Target, a ribosome-associated protein (possibly one domain of it): MIICTGTSSRHVMSIADHVVQESRAAGLLPLGVEGENSADWIVVDLGDVIVHVMQEESRRLYELEKLWS

Starting design, a minibinder of 79 residues: GPYLTRKEFIEQVKEILEIVKKAGSDKEGLQRAKARLSRLFFRVNTYKIEDDGYKYLSKEEMIEIIKEIAKLIKEKLAQ

Predicted starting complex, target first:
């Protein structure tokens, strides 16, 4: 599990878009992308690896890291 | 927008528990279960939870179920 932090909805979207583009270039087609509409938290599911792209406020609010700590 | 019914939540929990059961102590399989559980956690926090009449399961109860499954996966990964 990978967690990336963006400073805005636009930055979160940009990071997620880059992850998708790099994955496709590597021949790893994402199984799913979710959360793009609000872009406070986007999930890029690559199968054995999942990438969470979150605004800092969302990381504090939802406590995703605490789930696995 | 995206919706999550209580029936869909329960089915996704069952799928994750089957992955854990089939993985046993296999770390690759347990990492797959972890990824699936993290995605379900995202959906519970961000989707609109639809009242489908199946069960009255609150968002807080869904999160507690996820935390218990995470504890199970963490214990197996630590072995």
């Amino acid at each position: 599990m990978i967690i990336c932090t963006g400073t805005s909805s636009r930055h979160v979207m940009s990071i997620a878009d880059h992850v998708v583009q790099e994955s496709r270039a590597a021949g790893l087609l994402p199984l799913g992308v979710e959360g793009e509409n609000s872009a406070d938290w986007i999930v890029v599911d690559l199968g054995d690896v999942i990438v969470h792209v979150m605004q800092e406020e969302s990381r504090r609010l939802y406590e995703l890291e605490k789930l696995w700590s | 927008g995206p919706y999550l019914t209580r029936k869909e939540f329960i089915e996704q929990v069952k799928e994750i528990l089957e992955i854990v059961k089939k993985a046993g102590s296999d770390k690759e399989g347990l990492q797959r279960a972890k990824a699936r559980l993290s995605r379900l956690f995202f959906r519970v926090n961000t989707y609109k939870i639809e009242d489908d009449g199946y069960k009255y399961l609150s968002k807080e109860e869904m999160i507690e179920i996820i935390k218990e499954i995470a504890k199970l996966i963490k214990e197996k990964l630590a072995q």

The site on the target comprised strand residues, including the hydrophobic W41, V43 and I50 and the acidic E34 and D45, and a helical region bearing Y62, L64, L67 and W68. The binder's second helix contacted both regions, while its third helix met the end of the target chain, from L67 to S69. All structures and binding outcomes described here were computed, and none was measured in an experiment. Each variant was made from the running best, initially the starting design, and compared with it.

Changing A to S at position 35 of the binder was predicted to leave binding about the same. In the second helix, alanine rested against target I50, and serine did likewise. The added hydroxyl apparently offered nothing to this nonpolar neighbour, and alanine was kept.

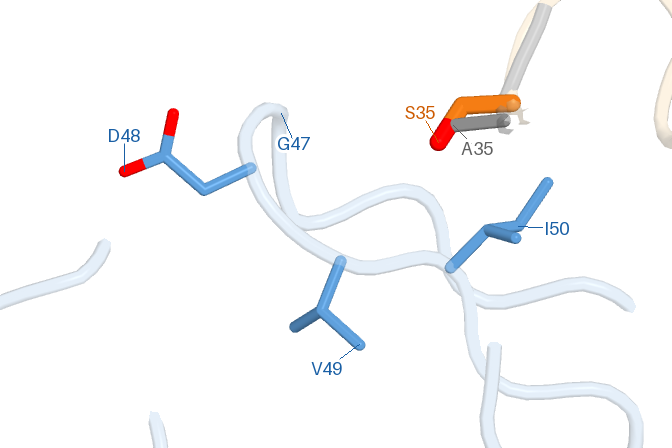
A to S at position 35, with the old side chain in gray, the new one in orange, and target G47, D48, V49 and I50 in blue. Each close-up shows one of several predicted models, with close polar atoms joined by dashes; the text counts only contacts that most of the models share.

The substitution of K to F at position 67 was predicted to be highly damaging and was discarded. This third-helix lysine had only grazed target L67, yet the variant could not be placed reliably on the target. So marginal a contact did not explain the size of the loss.

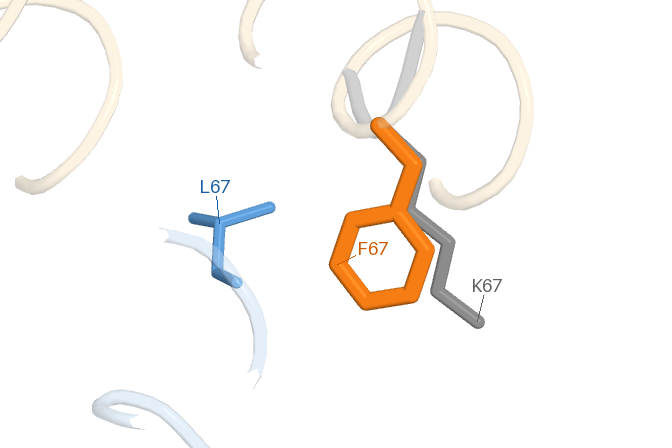
K to F at position 67 near target L67, with the variant laid onto the earlier design's pose.

K to Y at position 74 was predicted to impair binding severely. From the third helix, the lysine had lain against target W68 and donated a hydrogen bond to the backbone of target S69. Tyrosine gave no dependable complex, perhaps because a rigid ring could not reproduce the reach of a flexible chain tipped with an amine. Lysine stayed.

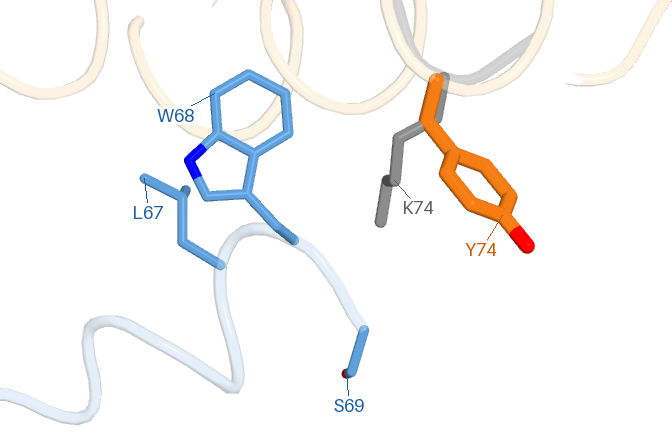
K to Y at position 74, superimposed on the earlier pose beside target L67, W68 and S69.

A variant with F to V at position 42 was predicted to be very damaging and was dropped. The phenylalanine had extended from the second helix across target E34, G35, W41 and V43. With valine, the binding arrangement became uncertain. A short, branched side chain probably left much of this surface uncovered, and valine is also less favorable in a helix.

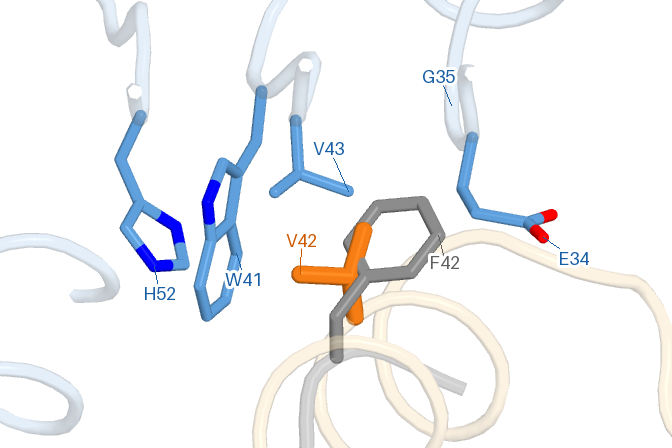
F to V at position 42, with target E34, G35, W41, V43 and H52.

Changing T to M at position 46 was predicted to improve binding. At the end of the second helix, threonine had touched only target W41, whereas methionine reached both W41 and Y62. Its longer, flexible, sulfur-containing side chain is well suited to aromatic surfaces, which plausibly accounted for the gain. This variant became the running best.

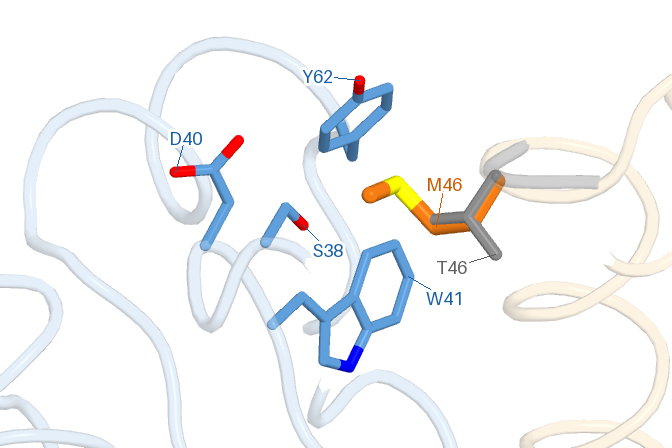
T to M at position 46, with target S38, D40, W41 and Y62.

Together, S to A at position 38 and Y to H at position 47 were predicted to impair binding greatly. Binder S38 had formed a hydrogen bond with target W68, and binder Y47, in the loop after the second helix, had formed one with target E34. No reliable complex emerged, and the pair was rejected. Alanine lacks the hydroxyl and histidine is shorter than tyrosine, so either could have been responsible.

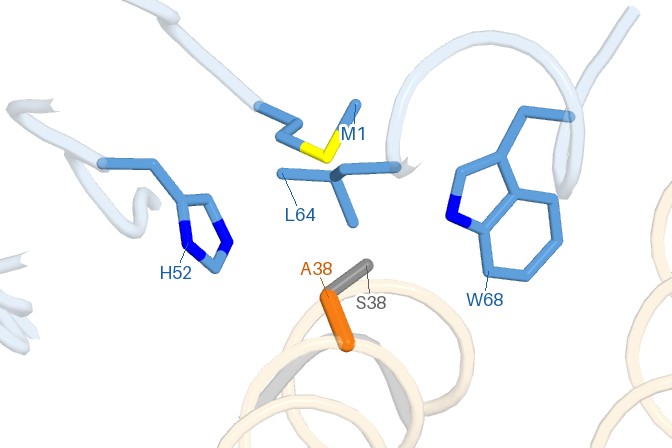
S to A at position 38, overlaid on the earlier pose with target M1, H52, L64 and W68.

R to Y at position 32, combined with N to L at position 45, was predicted to be strongly damaging. In the second helix, R32 had brushed target D48 and N45 had leaned on target Y62. The variant's placement was too uncertain to show which substitution mattered, and neither was carried forward.

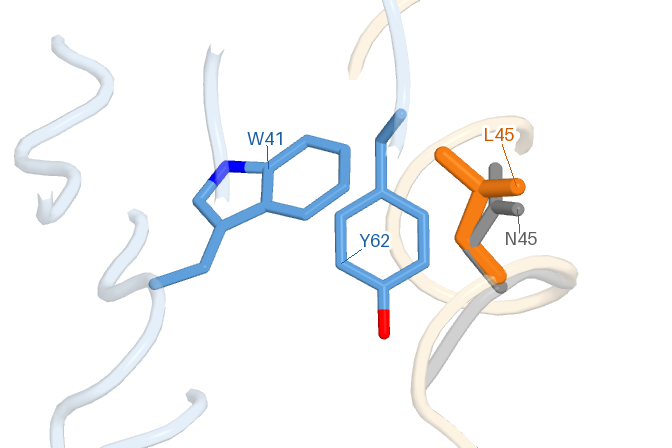
N to L at position 45, laid onto the earlier pose next to target W41 and Y62.

Pairing S to Y at position 38 with F to H at position 42 was predicted to impair binding severely. The serine's hydrogen bond to target W68 and the phenylalanine's packing around target W41 and V43 gave way to an ill-defined interface. Tyrosine may have crowded a small space, or histidine may have been too polar for the hydrophobic patch. The running best was unchanged.

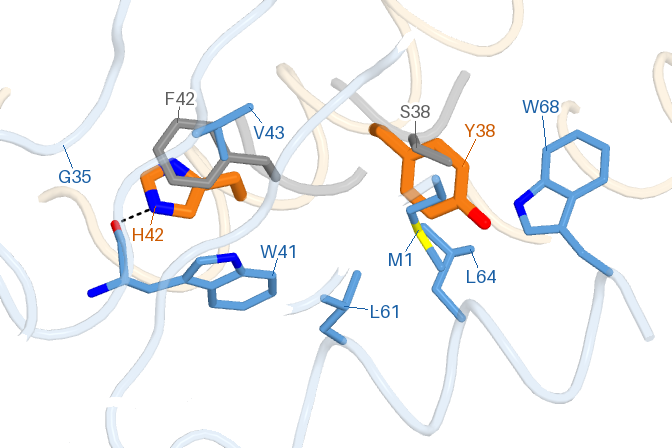
F to H at position 42 and S to Y at position 38, with target residues including W41, V43, L64 and W68.

The substitution of R to L at position 39 was predicted to improve binding greatly. This second-helix arginine had formed salt bridges with target E34 and D45 and lain against D45 and I50. Leucine gave these up and settled on target V43, while binder K74 gained a hydrogen bond to the backbone of target L67. A compact hydrophobic residue apparently suited the strand surface better, possibly because salt bridges must repay the cost of stripping water from their charges. The new running best carried L39 and M46.

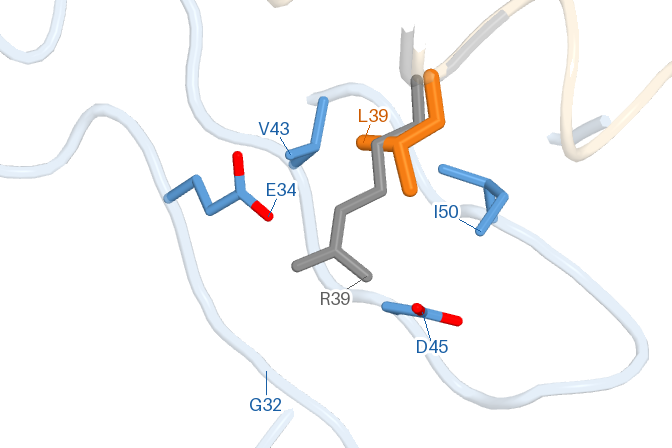
R to L at position 39, with target G32, E34, V43, D45 and I50.

R to K at position 43 was predicted to be highly damaging. The arginine, in the second helix, had made a salt bridge with target E34, but lysine held no stable contact despite its equal charge. The binder also lost the packing of L39 on target V43 and the hydrogen bonds from Y47 to target E34 and from K74 to the target L67 backbone. New contacts of F41 with target Y62 and N45 with target W41 did not compensate. Arginine was retained, its reach and broad guanidinium group seemingly mattering beyond charge alone.

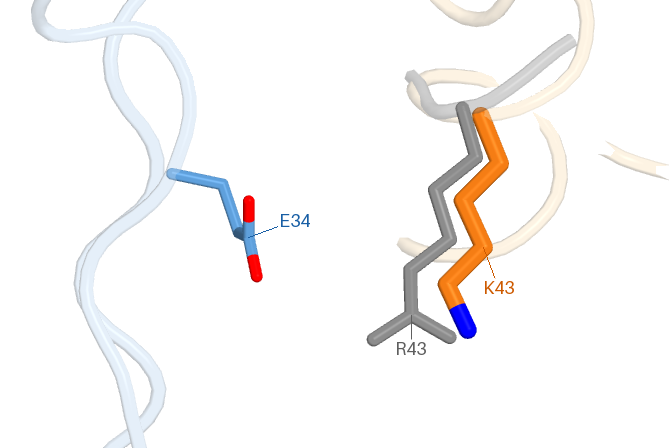
R to K at position 43, beside target E34.

Changing M to G at position 46 was predicted to impair binding sharply, so methionine remained. Glycine had no lasting contact with the target where methionine had covered W41 and Y62. This supported the value of filling the space beside those rings, although glycine may also have loosened the end of the helix.

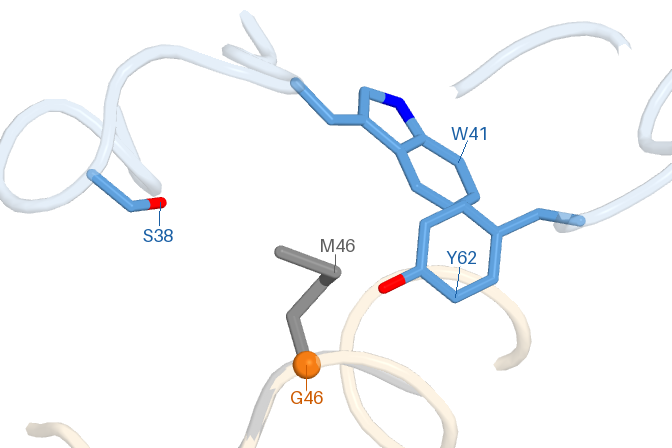
M to G at position 46, with target S38, W41 and Y62.

A variant carrying R to Y at position 43 and I to L at position 66 was predicted to be very damaging and was set aside. It removed the arginine that paired with target E34 and reshaped a third-helix side chain that had rested on target L67. No trustworthy binding geometry resulted. Loss of the salt bridge was a likely contributor, given the result with lysine, but the two effects were not separated.

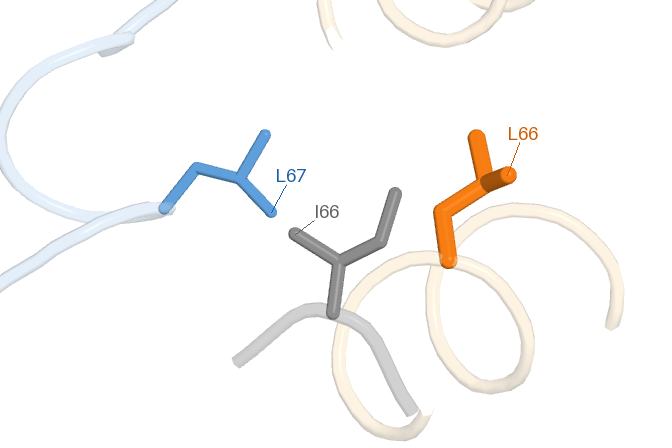
I to L at position 66, beside target L67.

A to L at position 35, together with L to F at position 37, was predicted to impair binding. Binder L35 reached target M1, D48 and I50, where alanine had by now only skimmed I50, and F37 added target L67 to the existing contact with W68. However, binder I66 and A70 lost their packing on target L67, and the hydrogen bond from binder S38 moved from target W68 to H52. The added bulk seemed to win local contacts at the expense of the third helix, and the pair was not kept.

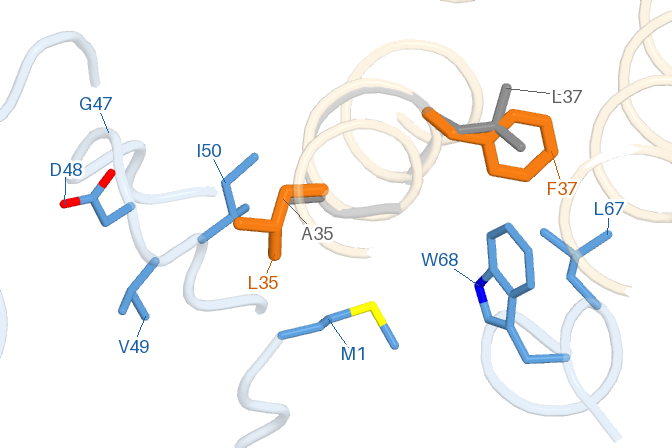
A to L at position 35 and L to F at position 37, with target residues including M1, D48, I50, L67 and W68.

N to S at position 45 was predicted to be tolerated, with essentially no change in binding. Serine touched target Y62 just as asparagine had, suggesting that either small polar residue could serve here. The running best kept asparagine.

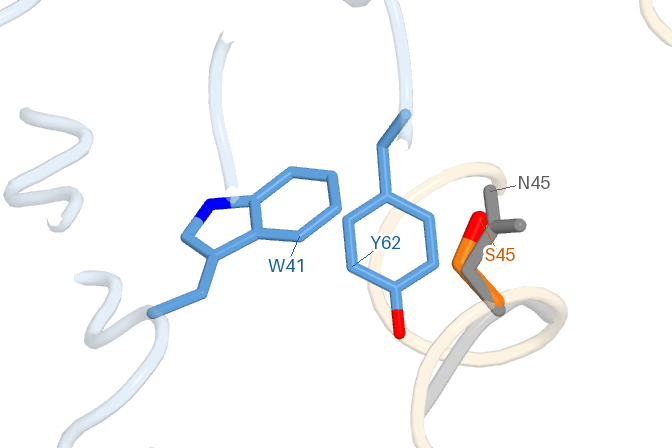
N to S at position 45, with target W41 and Y62.

Combining L to F at position 37 with R to I at position 43 was predicted to be severely damaging. Binder L37 had contacted target W68 and R43 had paired with target E34, but the variant found no convincing position on the target and was discarded. Isoleucine cannot form a salt bridge, which fitted the earlier losses at position 43, although F37 had also appeared in a less favorable variant.

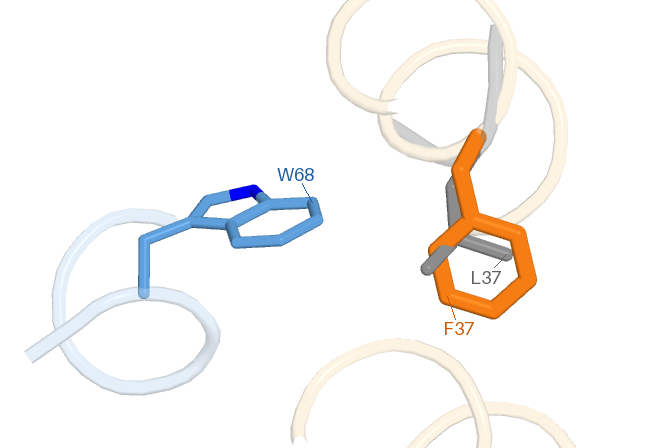
L to F at position 37, superimposed on the earlier pose near target W68.

Changing K to L at position 74 was predicted to impair binding greatly. The lysine had lain along target W68 and hydrogen-bonded to the backbone of target L67 and S69, whereas the leucine variant had no well-defined bound state. Since both leucine and tyrosine offered hydrophobic surface and both fared poorly, the amine's hold on the target backbone was probably important. Lysine was kept.

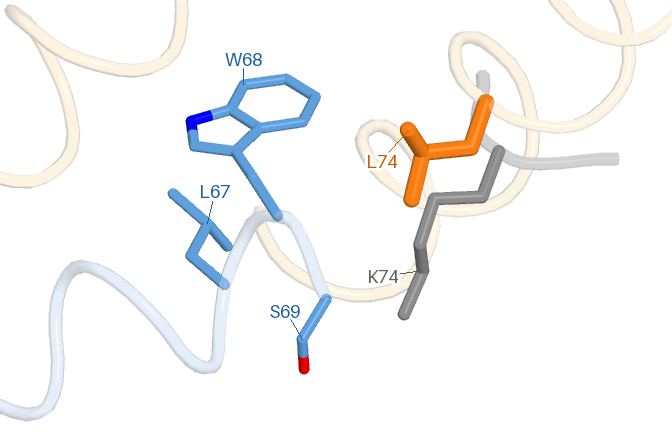
K to L at position 74, with target L67, W68 and S69.

The pair of K to E at position 34 and F to W at position 42 was predicted to be strongly damaging. Binder E34 still touched target W68, while W42 kept the phenylalanine's contacts and added target G35 and a hydrogen bond to the target W41 backbone. Binder R32 gained a contact with target D48, and R36 a hydrogen bond to the target G47 backbone. Meanwhile, binder S38 switched from target W68 to H52, and K74 lost its bond to target L67. The larger ring or the reversed charge may have shifted the interface unfavorably, and neither was adopted.

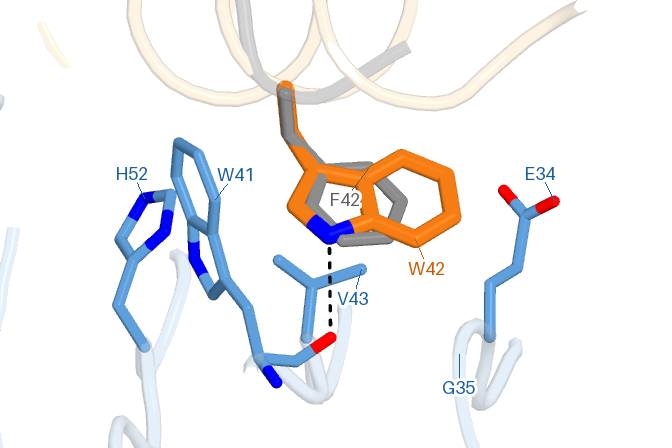
F to W at position 42, with target E34, G35, W41, V43 and H52.

L to E at position 39 was predicted to impair binding severely. Leucine had sat against target V43, and with glutamate the complex could not be modelled with confidence. The substitution likely both removed hydrophobic packing and brought a negative charge near target E34 and D45. Leucine stayed.

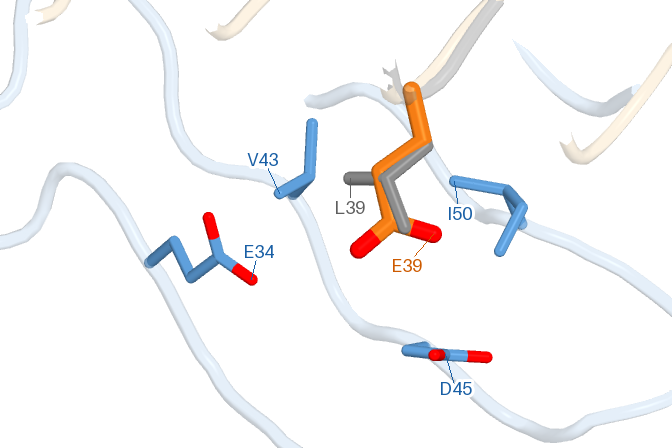
L to E at position 39, overlaid on the earlier pose with target E34, V43, D45 and I50.

I to R at position 63, along with L to E at position 72, was predicted to be advantageous. Neither third-helix position contacted the target consistently before or after, and the only contact gained was between binder N45 and target W41. The contacts therefore explained little. Charged residues may have suited the binder's surface better than hydrophobic ones, but neither substitution could be credited alone. Both were carried forward.

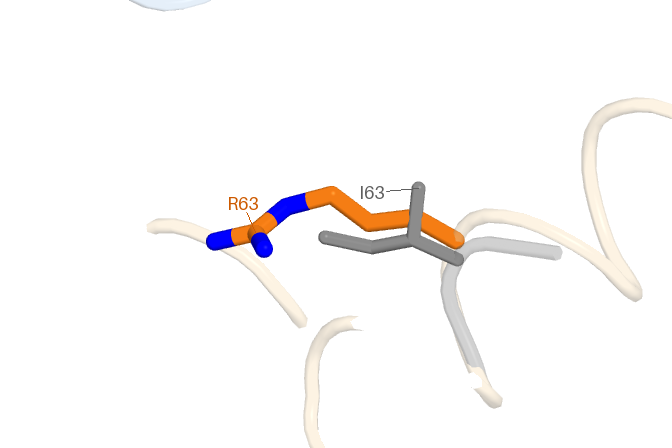
I to R at position 63, with no target residue close enough to be drawn.

That variant was the best design overall and was predicted to bind far better than the starting design. It combined R to L at position 39, T to M at position 46, I to R at position 63 and L to E at position 72. In its confidently modelled interface, binder L39 touched target I50 as well as V43, and binder R36 formed a salt bridge with target D45.

Final design: GPYLTRKEFIEQVKEILEIVKKAGSDKEGLQRAKARLSLLFFRVNMYKIEDDGYKYLSKEEMREIIKEIAKEIKEKLAQ

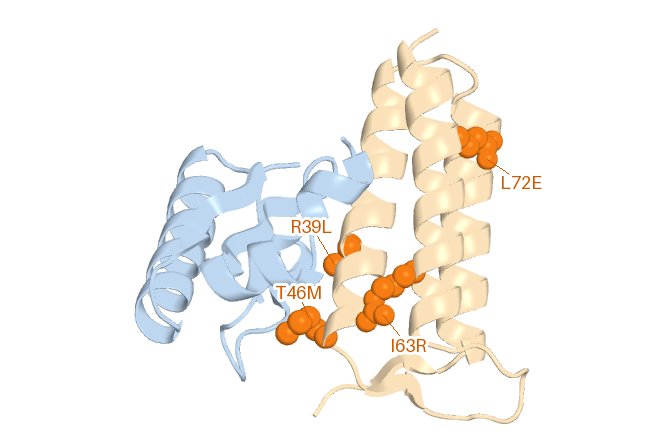
The whole final complex, with the target in pale blue, the binder in pale orange and the side chains that differ from the start as orange spheres.

Overall, the predictions favored a hydrophobic face on the binder's second helix: leucine at position 39 against target V43 and I50, phenylalanine at 42 over target W41 and V43, and methionine at 46 reaching target W41 and Y62. Binder L37, F41, I66, A70 and I73 covered the region around target L67 and W68, although none was varied alone. Around this core, they favored arginine at 43 for target E34 and lysine at 74 for target W68 and the adjoining backbone. The hydrogen bonds from binder S38 to target W68 and from Y47 to target E34 persisted in every running best, but those residues were changed only in paired substitutions. Small side chains sufficed at positions 35 and 45, and charged residues at 63 and 72, outside the interface, were favored as a pair.

The predictions disfavored a charged residue at position 39, a much smaller side chain at 42 or 46, phenylalanine at 67, and every tested replacement of R43 or K74. They also disfavored bulkier combinations that added contacts while disturbing the binder's existing hold on target L67 and W68.